# Substitutions in a minibinder against a DUF2922 protein

The target is a DUF2922 domain-containing protein from Bacilli.

Target sequence: MAKTLELIFETAANKAVTLTVDEPREDLTAQEIITGMQAIVAQNVFEVGGSPFALAKGARVVERTVVEYEV

Starting binder: SKLSAREAIAALFENAGLIPPEPEGYMSRVRVKVDGKEISKKEFKKINKKAIKKMKKKGKISEEEAKAAIEDLDAQ

Predicted starting complex, target first:
């Protein structure tokens, strides 16, 4: 099943920004994700609506599963 | 030297350990939502163009590399 990794940031203007990565590496640990998000904020090259990313709020892995029942 | 938009942005995510190395498709793998709404492809391109310009300002890429990456991004 396809997985996505959602990286949840907040800008300096308190806007929630989610970067969604399709089919992330299977061996990523929580610490690697947290460290990577902090590095993205520290790079200070991304902004939305004129406000830079300021905070790494969290991350989640989303997997969609469909079970069909025939009636 | 030519630097595609994919290569310029991918280096940030690869260096952060967030994506596997990929020959292509890095830009198609990353989507952005703002306040719960997925943004348009045009808005996504704008965010990436600004990031490329800031990378140039910070000395991470040359002016020629930034120009090539922006031209590549605009062609998509």
């Amino acid at each position: 099943m396809a997985k996505t990794l959602e990286l949840i940031f907040e800008t300096a203007a308190n806007k929630a920004v989610t970067l969604t990565v399709d089919e992330p590496r299977e061996d990523l640990t929580a610490q690697e994700i947290i460290t990577g998000m902090q590095a993205i904020v520290a790079q200070n090259v991304f902004e939305v609506g004129g406000s830079p990313f300021a905070l790494a709020k969290g991350a989640r892995v989303v997997e969609r599963t469909v079970v069909e029942y025939e009636v | 030297s030519k630097l595609s938009a994919r290569e310029a942005i991918a280096a940030l995510f690869e260096n952060a350990g967030l994506i596997p190395p990929e020959p292509e498709g890095y830009m198609s793998r990353v989507r952005v939502k703002v306040d719960g709404k997925e943004i348009s492809k045009k808005e996504f391109k704008k965010i990436n163009k600004k990031a490329i310009k800031k990378m140039k300002k910070k000395g991470k890429i040359s002016e020629e590399e930034a120009k090539a990456a922006i031209e590549d991004l605009d062609a998509q």

Every structure and effect described here comes from computational prediction, not from measurement.

## V30I

What does an extra methyl group do at position 30 of the binder's strand?

Result: With V30I, the modelled interface is essentially unchanged. Valine and isoleucine both only graze target T20 and V21, so the added carbon finds no new packing. The starting design remains the running best.

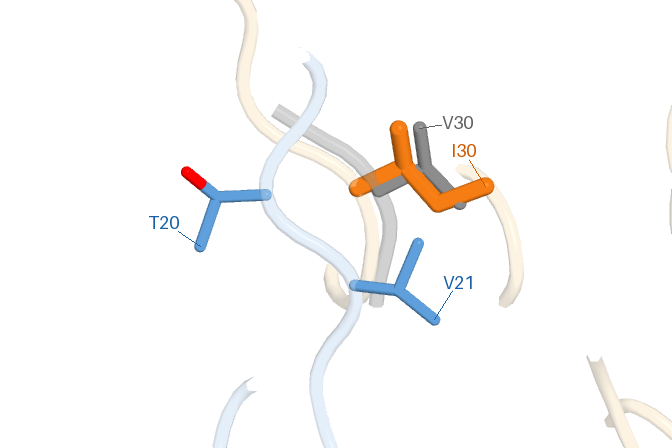
V30I beside target T20 and V21, with the old side chain gray, the new one orange and target residues blue. Dashes in these pictures mark polar contacts in a single prediction; some don't hold up in repeat predictions, and the text doesn't count them.

## F13M and V32I

What follows from methionine in the binder's first helix and isoleucine in its strand?

Result: F13M with V32I leaves the modelled interface about level, and neither is kept. Binder F13 packs against target L19 and F46, whereas the flexible methionine rests on target I40. Either residue at binder position 32 contacts target L19.

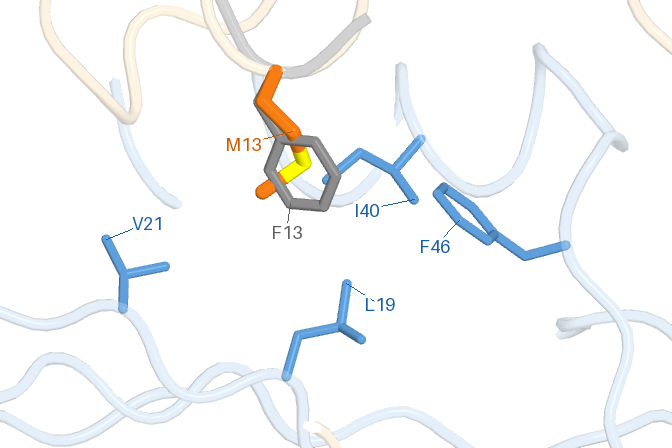
F13M with target L19, V21, I40 and F46.

## A5P and L12I

How does the binder's first helix take a proline and an isoleucine?

Result: The modelled interface holds steady under A5P and L12I, so the running best stays. Binder position 5 has no lasting target contact either way. At position 12, isoleucine keeps target F46 as a partner and trades target Q43 for I40.

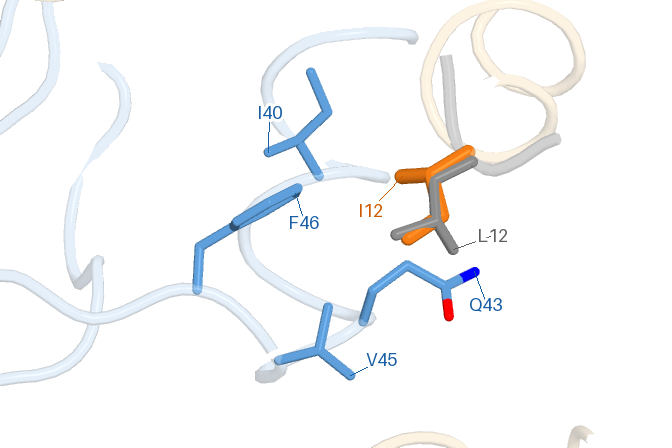
L12I with target I40, Q43, V45 and F46.

## L18E and K33F

What if a binder loop gains a negative charge and the strand an aromatic ring?

Result: The modelled interface deteriorates with L18E and K33F, and both are dropped. Beforehand, binder L18 lies against target G36, and binder K33 pairs its backbone with target T18. The variant cannot be placed reliably. Burying a carboxylate may be costly, but the two substitutions are not separated.

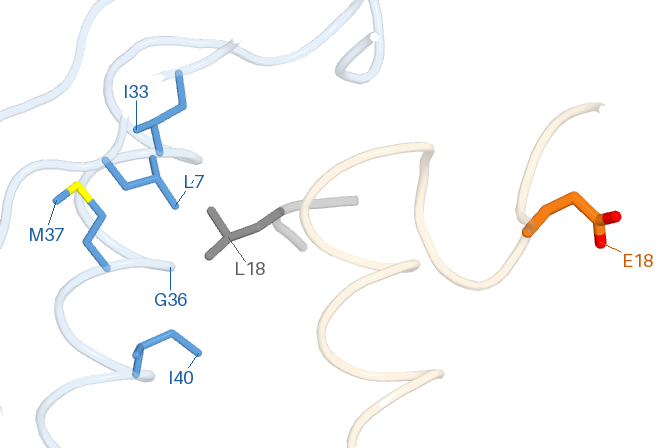
L18E, overlaid on the earlier design's pose, with target L7, I33, G36, M37 and I40.

## F13L, R31L and I47R

What happens when the binder's first helix, strand and second helix change together?

Result: F13L, R31L and I47R make the modelled interface deteriorate sharply, and none is kept. They remove the binder ring that meets target L19 and F46, take away the salt bridge to target D22, and put a charge near target F46, E47 and V48. Any of these could matter, and the variant's placement is too uncertain to show new contacts.

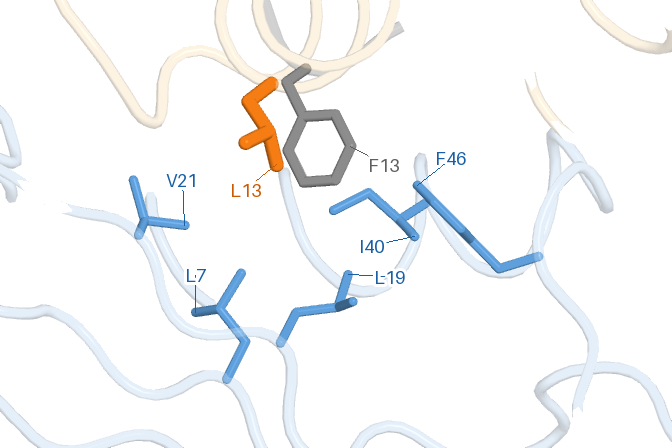
F13L with target L7, L19, V21, I40 and F46.

## G17L and K58N

How does the binder fare with leucine in a loop and asparagine in its second helix?

Result: G17L with K58N improves the modelled interface and becomes the running best. Binder G17 only brushes target R25 and L28, and leucine finds no steady partner. Binder K58 packs against target N44 and V45, while asparagine scarcely reaches V45. These contacts do not explain the gain.

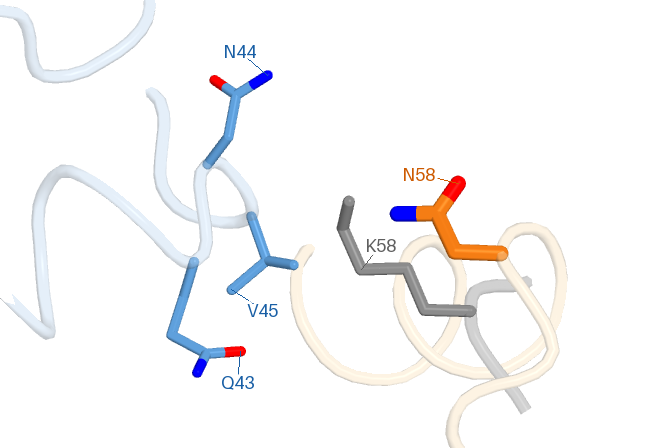
K58N with target Q43, N44 and V45.

## S28P

What does proline do at binder loop position 28?

Result: The modelled interface improves, and S28P is carried forward. Serine and proline both just skim target D22, but contacts shift elsewhere. Binder L12 gains target V45, binder L18 gains target L5, and the binder L17 backbone hydrogen-bonds to target R25. Binder R29 loses hydrogen bonds to the backbone of target D22 and E23, and binder D35 stops packing against target K15. Proline restricts the backbone, so it may help by settling the loop.

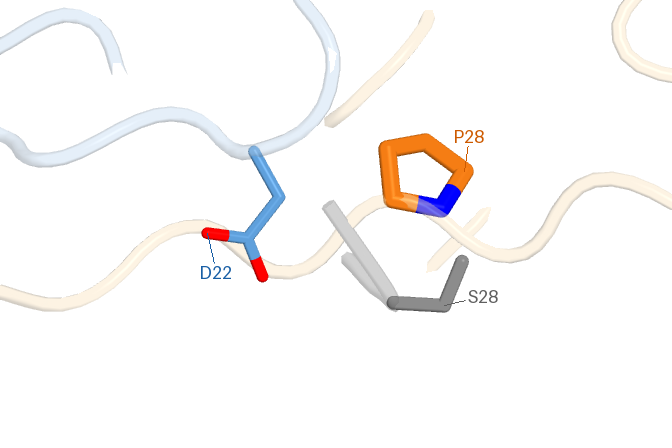
S28P beside target D22.

## R31K and K33H

How does the binder's strand respond to lysine and histidine at these positions?

Result: Under R31K and K33H the modelled interface deteriorates greatly, so both are discarded. Binder R31 pairs backbones with target T20, packs against it and forms a salt bridge with target D22. Lysine retains only a backbone hydrogen bond to T20, while binder H33 preserves the pairing with target T18. Binder F13 also loses target F46, and binder L18 loses target L5. Arginine's longer reach and broad charged tip probably matter, although histidine may contribute to the decline.

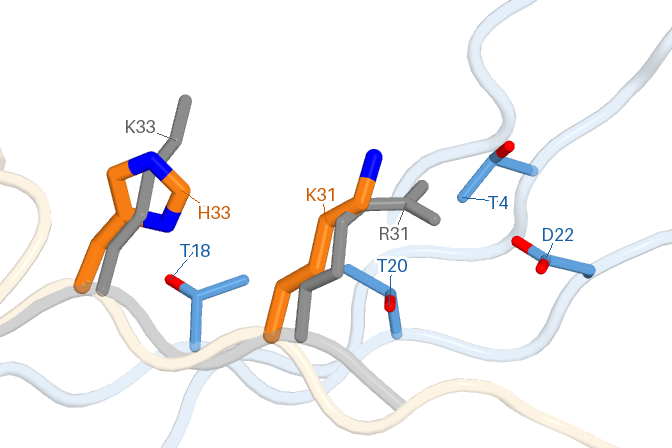
R31K and K33H with target T4, T18, T20 and D22.

## V32I and K60M

What comes of pairing isoleucine in the binder's strand with methionine at loop position 60?

Result: V32I and K60M improve the modelled interface and join the running best. Binder position 32 still contacts target L19, and methionine settles against target Q43, which lysine hardly reaches. Binder I47 gains target V48, while binder K50 loses its packing with target E47. The added nonpolar contact plausibly helps, but neither substitution is tested alone.

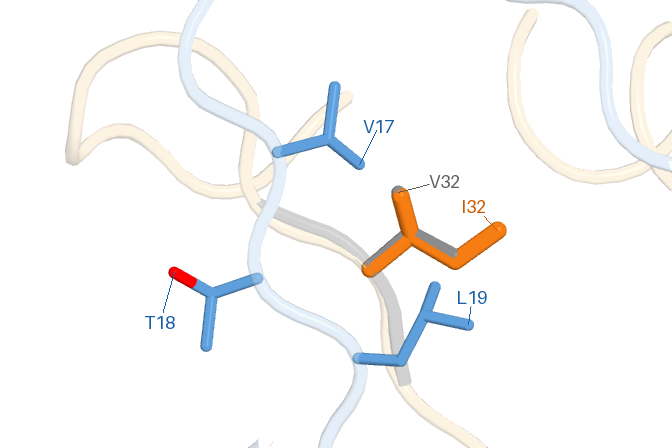
V32I with target V17, T18 and L19.

## V30I, beside I32

Does isoleucine at binder strand position 30 behave differently in the current design?

Result: V30I again makes no appreciable difference to the modelled interface. Both side chains now pack against target V21, and valine stays.

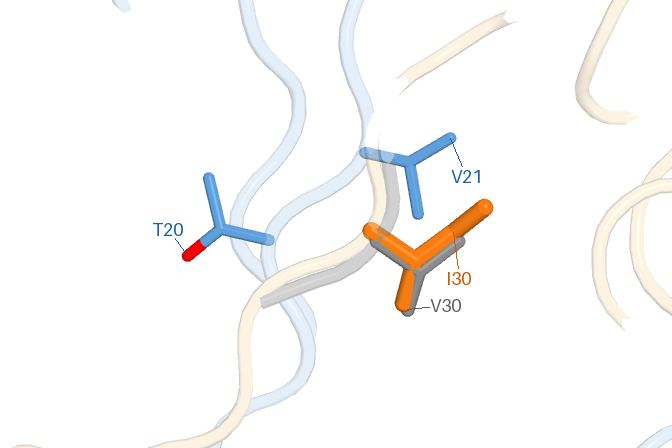
V30I with target T20 and V21.

## A51F

What does a large ring do in place of alanine in the binder's second helix?

Result: A51F causes the modelled interface to deteriorate and is not kept. Alanine already sits against target V45 and F46, and phenylalanine adds target E47. Binder M60 gains target V45, but binder I47 loses target V48. The ring may disturb how the helix seats, outweighing its added contact.

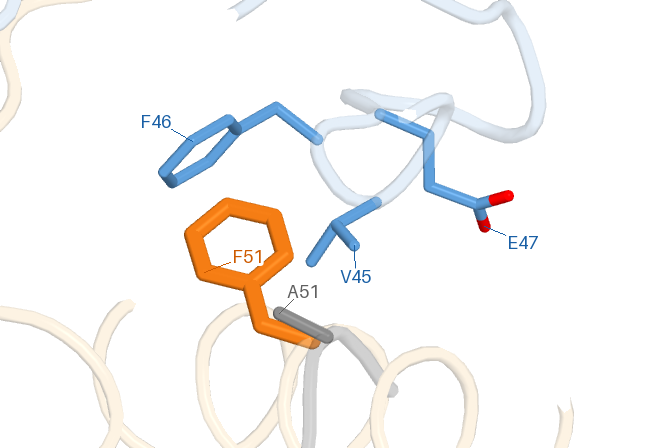
A51F with target V45, F46 and E47.

## L12I, M27A and R29A

What if two binder loop residues shrink to alanine while the first helix takes isoleucine?

Result: With L12I, M27A and R29A, the modelled interface improves, giving a new running best. Binder position 12 still meets target V45 and F46, position 27 still lacks a steady partner, and position 29 keeps its backbone pairing with target D22. Elsewhere, binder I19 gains target V21, binder F13 loses target F46, and binder E22 approaches the like-charged target E23. A loop adjustment may be responsible, but the contacts give no clear cause.

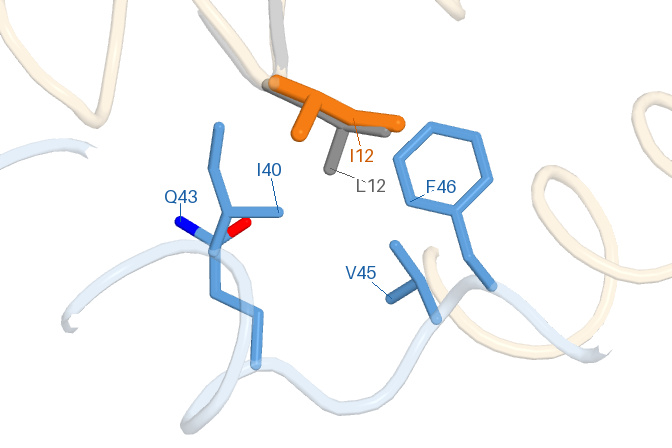
L12I with target I40, Q43, V45 and F46.

## A16T, L17Y and K54Y

How do threonine in the binder's first helix and tyrosines in its loop and second helix fare?

Result: A16T, L17Y and K54Y bring a large deterioration in the modelled interface and are dropped. Binder A16 fits closely against target G36 and I40, whereas threonine touches that patch only lightly. Binder Y17 adds packing with target R25, L28 and E32. Binder Y54 keeps target V45 and adds Q43, but forfeits the salt bridge to target E47. Among other shifts, binder F13 loses target L7 and binder I19 loses target V21. The looser fit and lost charge pair are both plausible causes.

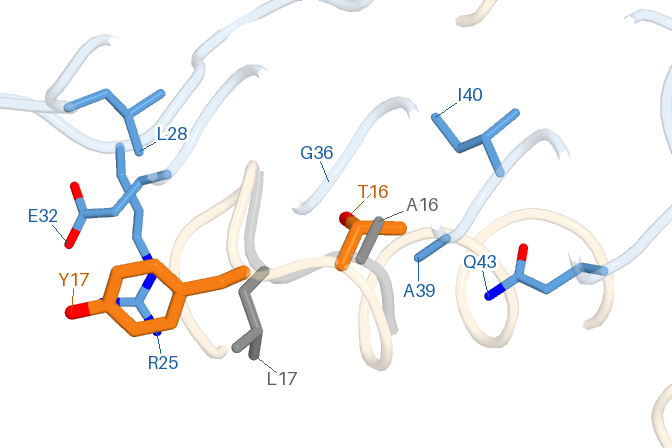
A16T and L17Y with target R25, L28, E32, G36, A39, I40 and Q43.

## F13W and L17Y

What is the effect of bulkier aromatic residues in the binder's first helix and adjoining loop?

Result: The modelled interface deteriorates markedly with F13W and L17Y, so the running best stands. Binder F13 contacts target L7, L19, V21 and I40, and tryptophan exchanges L7 for target F46. Binder Y17 keeps the backbone bond to target R25. Binder I19 and I47 lose target V21 and V48, respectively. Tryptophan may be too large, though L17Y, shared with the previous variant, could also be responsible.

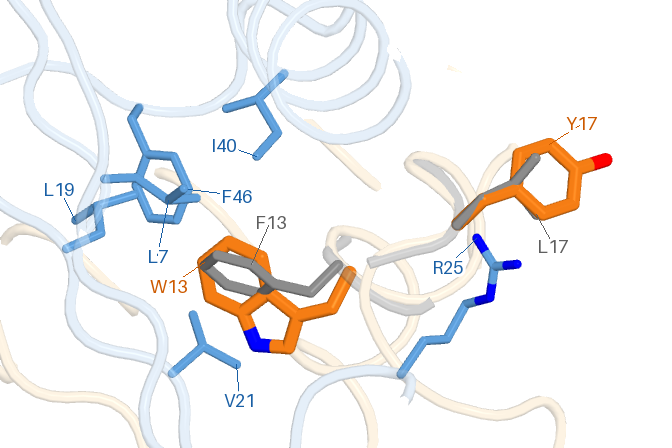
F13W and L17Y with target L7, L19, V21, R25, I40 and F46.

## L17I, I19Y and K33Q

What follows from reshaping two binder loop residues and removing a charge from the strand?

Result: Together, L17I, I19Y and K33Q make the modelled interface deteriorate steeply, and none is retained. Each position keeps its contact, with target R25, V21 and T18 respectively. However, binder L18 loses target G36 and binder V30 loses target V21, which suggests that the substitutions displace their neighbours.

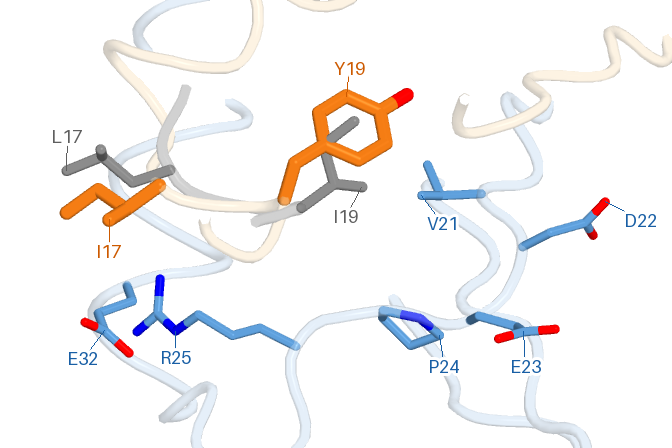
I19Y and L17I with target V21, D22, E23, P24, R25 and E32.

## L18Q, V30Q and A51V

How does the binder respond to glutamines in its loop and strand, plus valine in its second helix?

Result: The modelled interface deteriorates severely under L18Q, V30Q and A51V, which are discarded. In the running best, binder L18 packs against target L5 and G36, binder V30 against target V21, and binder A51 against target V45 and F46. The variant has no dependable pose. Polar amides on nonpolar surfaces and extra bulk at position 51 are both possible explanations.

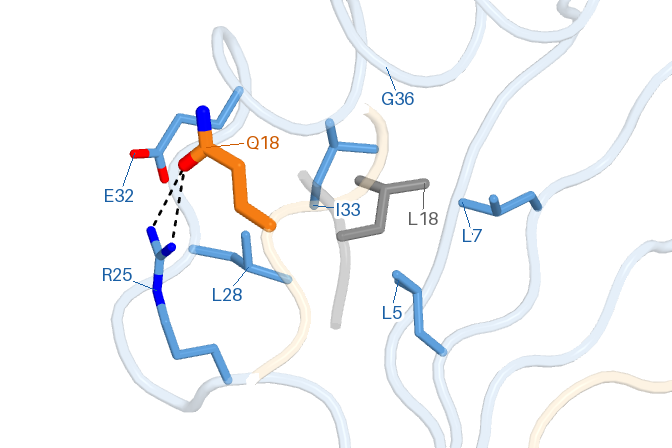
L18Q with target L5, L7, R25, L28, E32, I33 and G36.

## The overall best design

The best design carries L12I, G17L, M27A, S28P, R29A, V32I, K58N and K60M. Its modelled interface is confidently predicted and greatly improved over the start.

Final binder: SKLSAREAIAAIFENALLIPPEPEGYAPAVRIKVDGKEISKKEFKKINKKAIKKMKKNGMISEEEAKAAIEDLDAQ

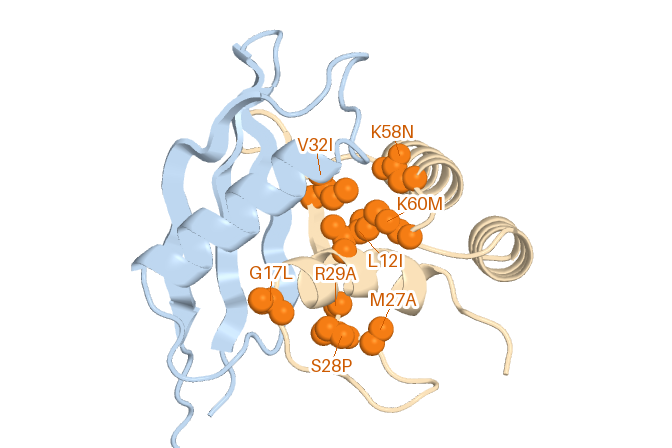
The whole final complex, with the target pale blue, the binder pale orange and side chains that differ from the start as orange spheres.

## What this target wants from a binder

The predictions favor a binder strand and flanking residues whose backbone at positions 29, 31, 33 and 35 pairs with target D22, T20, T18 and A16. Alanine suffices at binder position 29, while arginine at 31 supplies a salt bridge to target D22 that lysine does not reproduce. Valine or isoleucine suits binder positions 30 and 32, facing target V21 and L19.

They also favor closely fitted nonpolar side chains: binder F13 among target L7, L19, V21 and I40, binder L18 against target L5 and G36, and leucine or isoleucine at binder position 12 over target V45 and F46. Small alanines at binder positions 16 and 51 appear to let the helices sit close. Binder K50 and K54 complement target E47, binder M60 rests on target Q43, and proline is favored at binder position 28.

Phenylalanine at binder position 51 is disfavored on its own. Other warnings come from combined substitutions and are less certain: in the binder, avoid polar residues at 18 and 30, extra bulk at 13, 16, 17 and 19, and replacing R31, K33 or K54.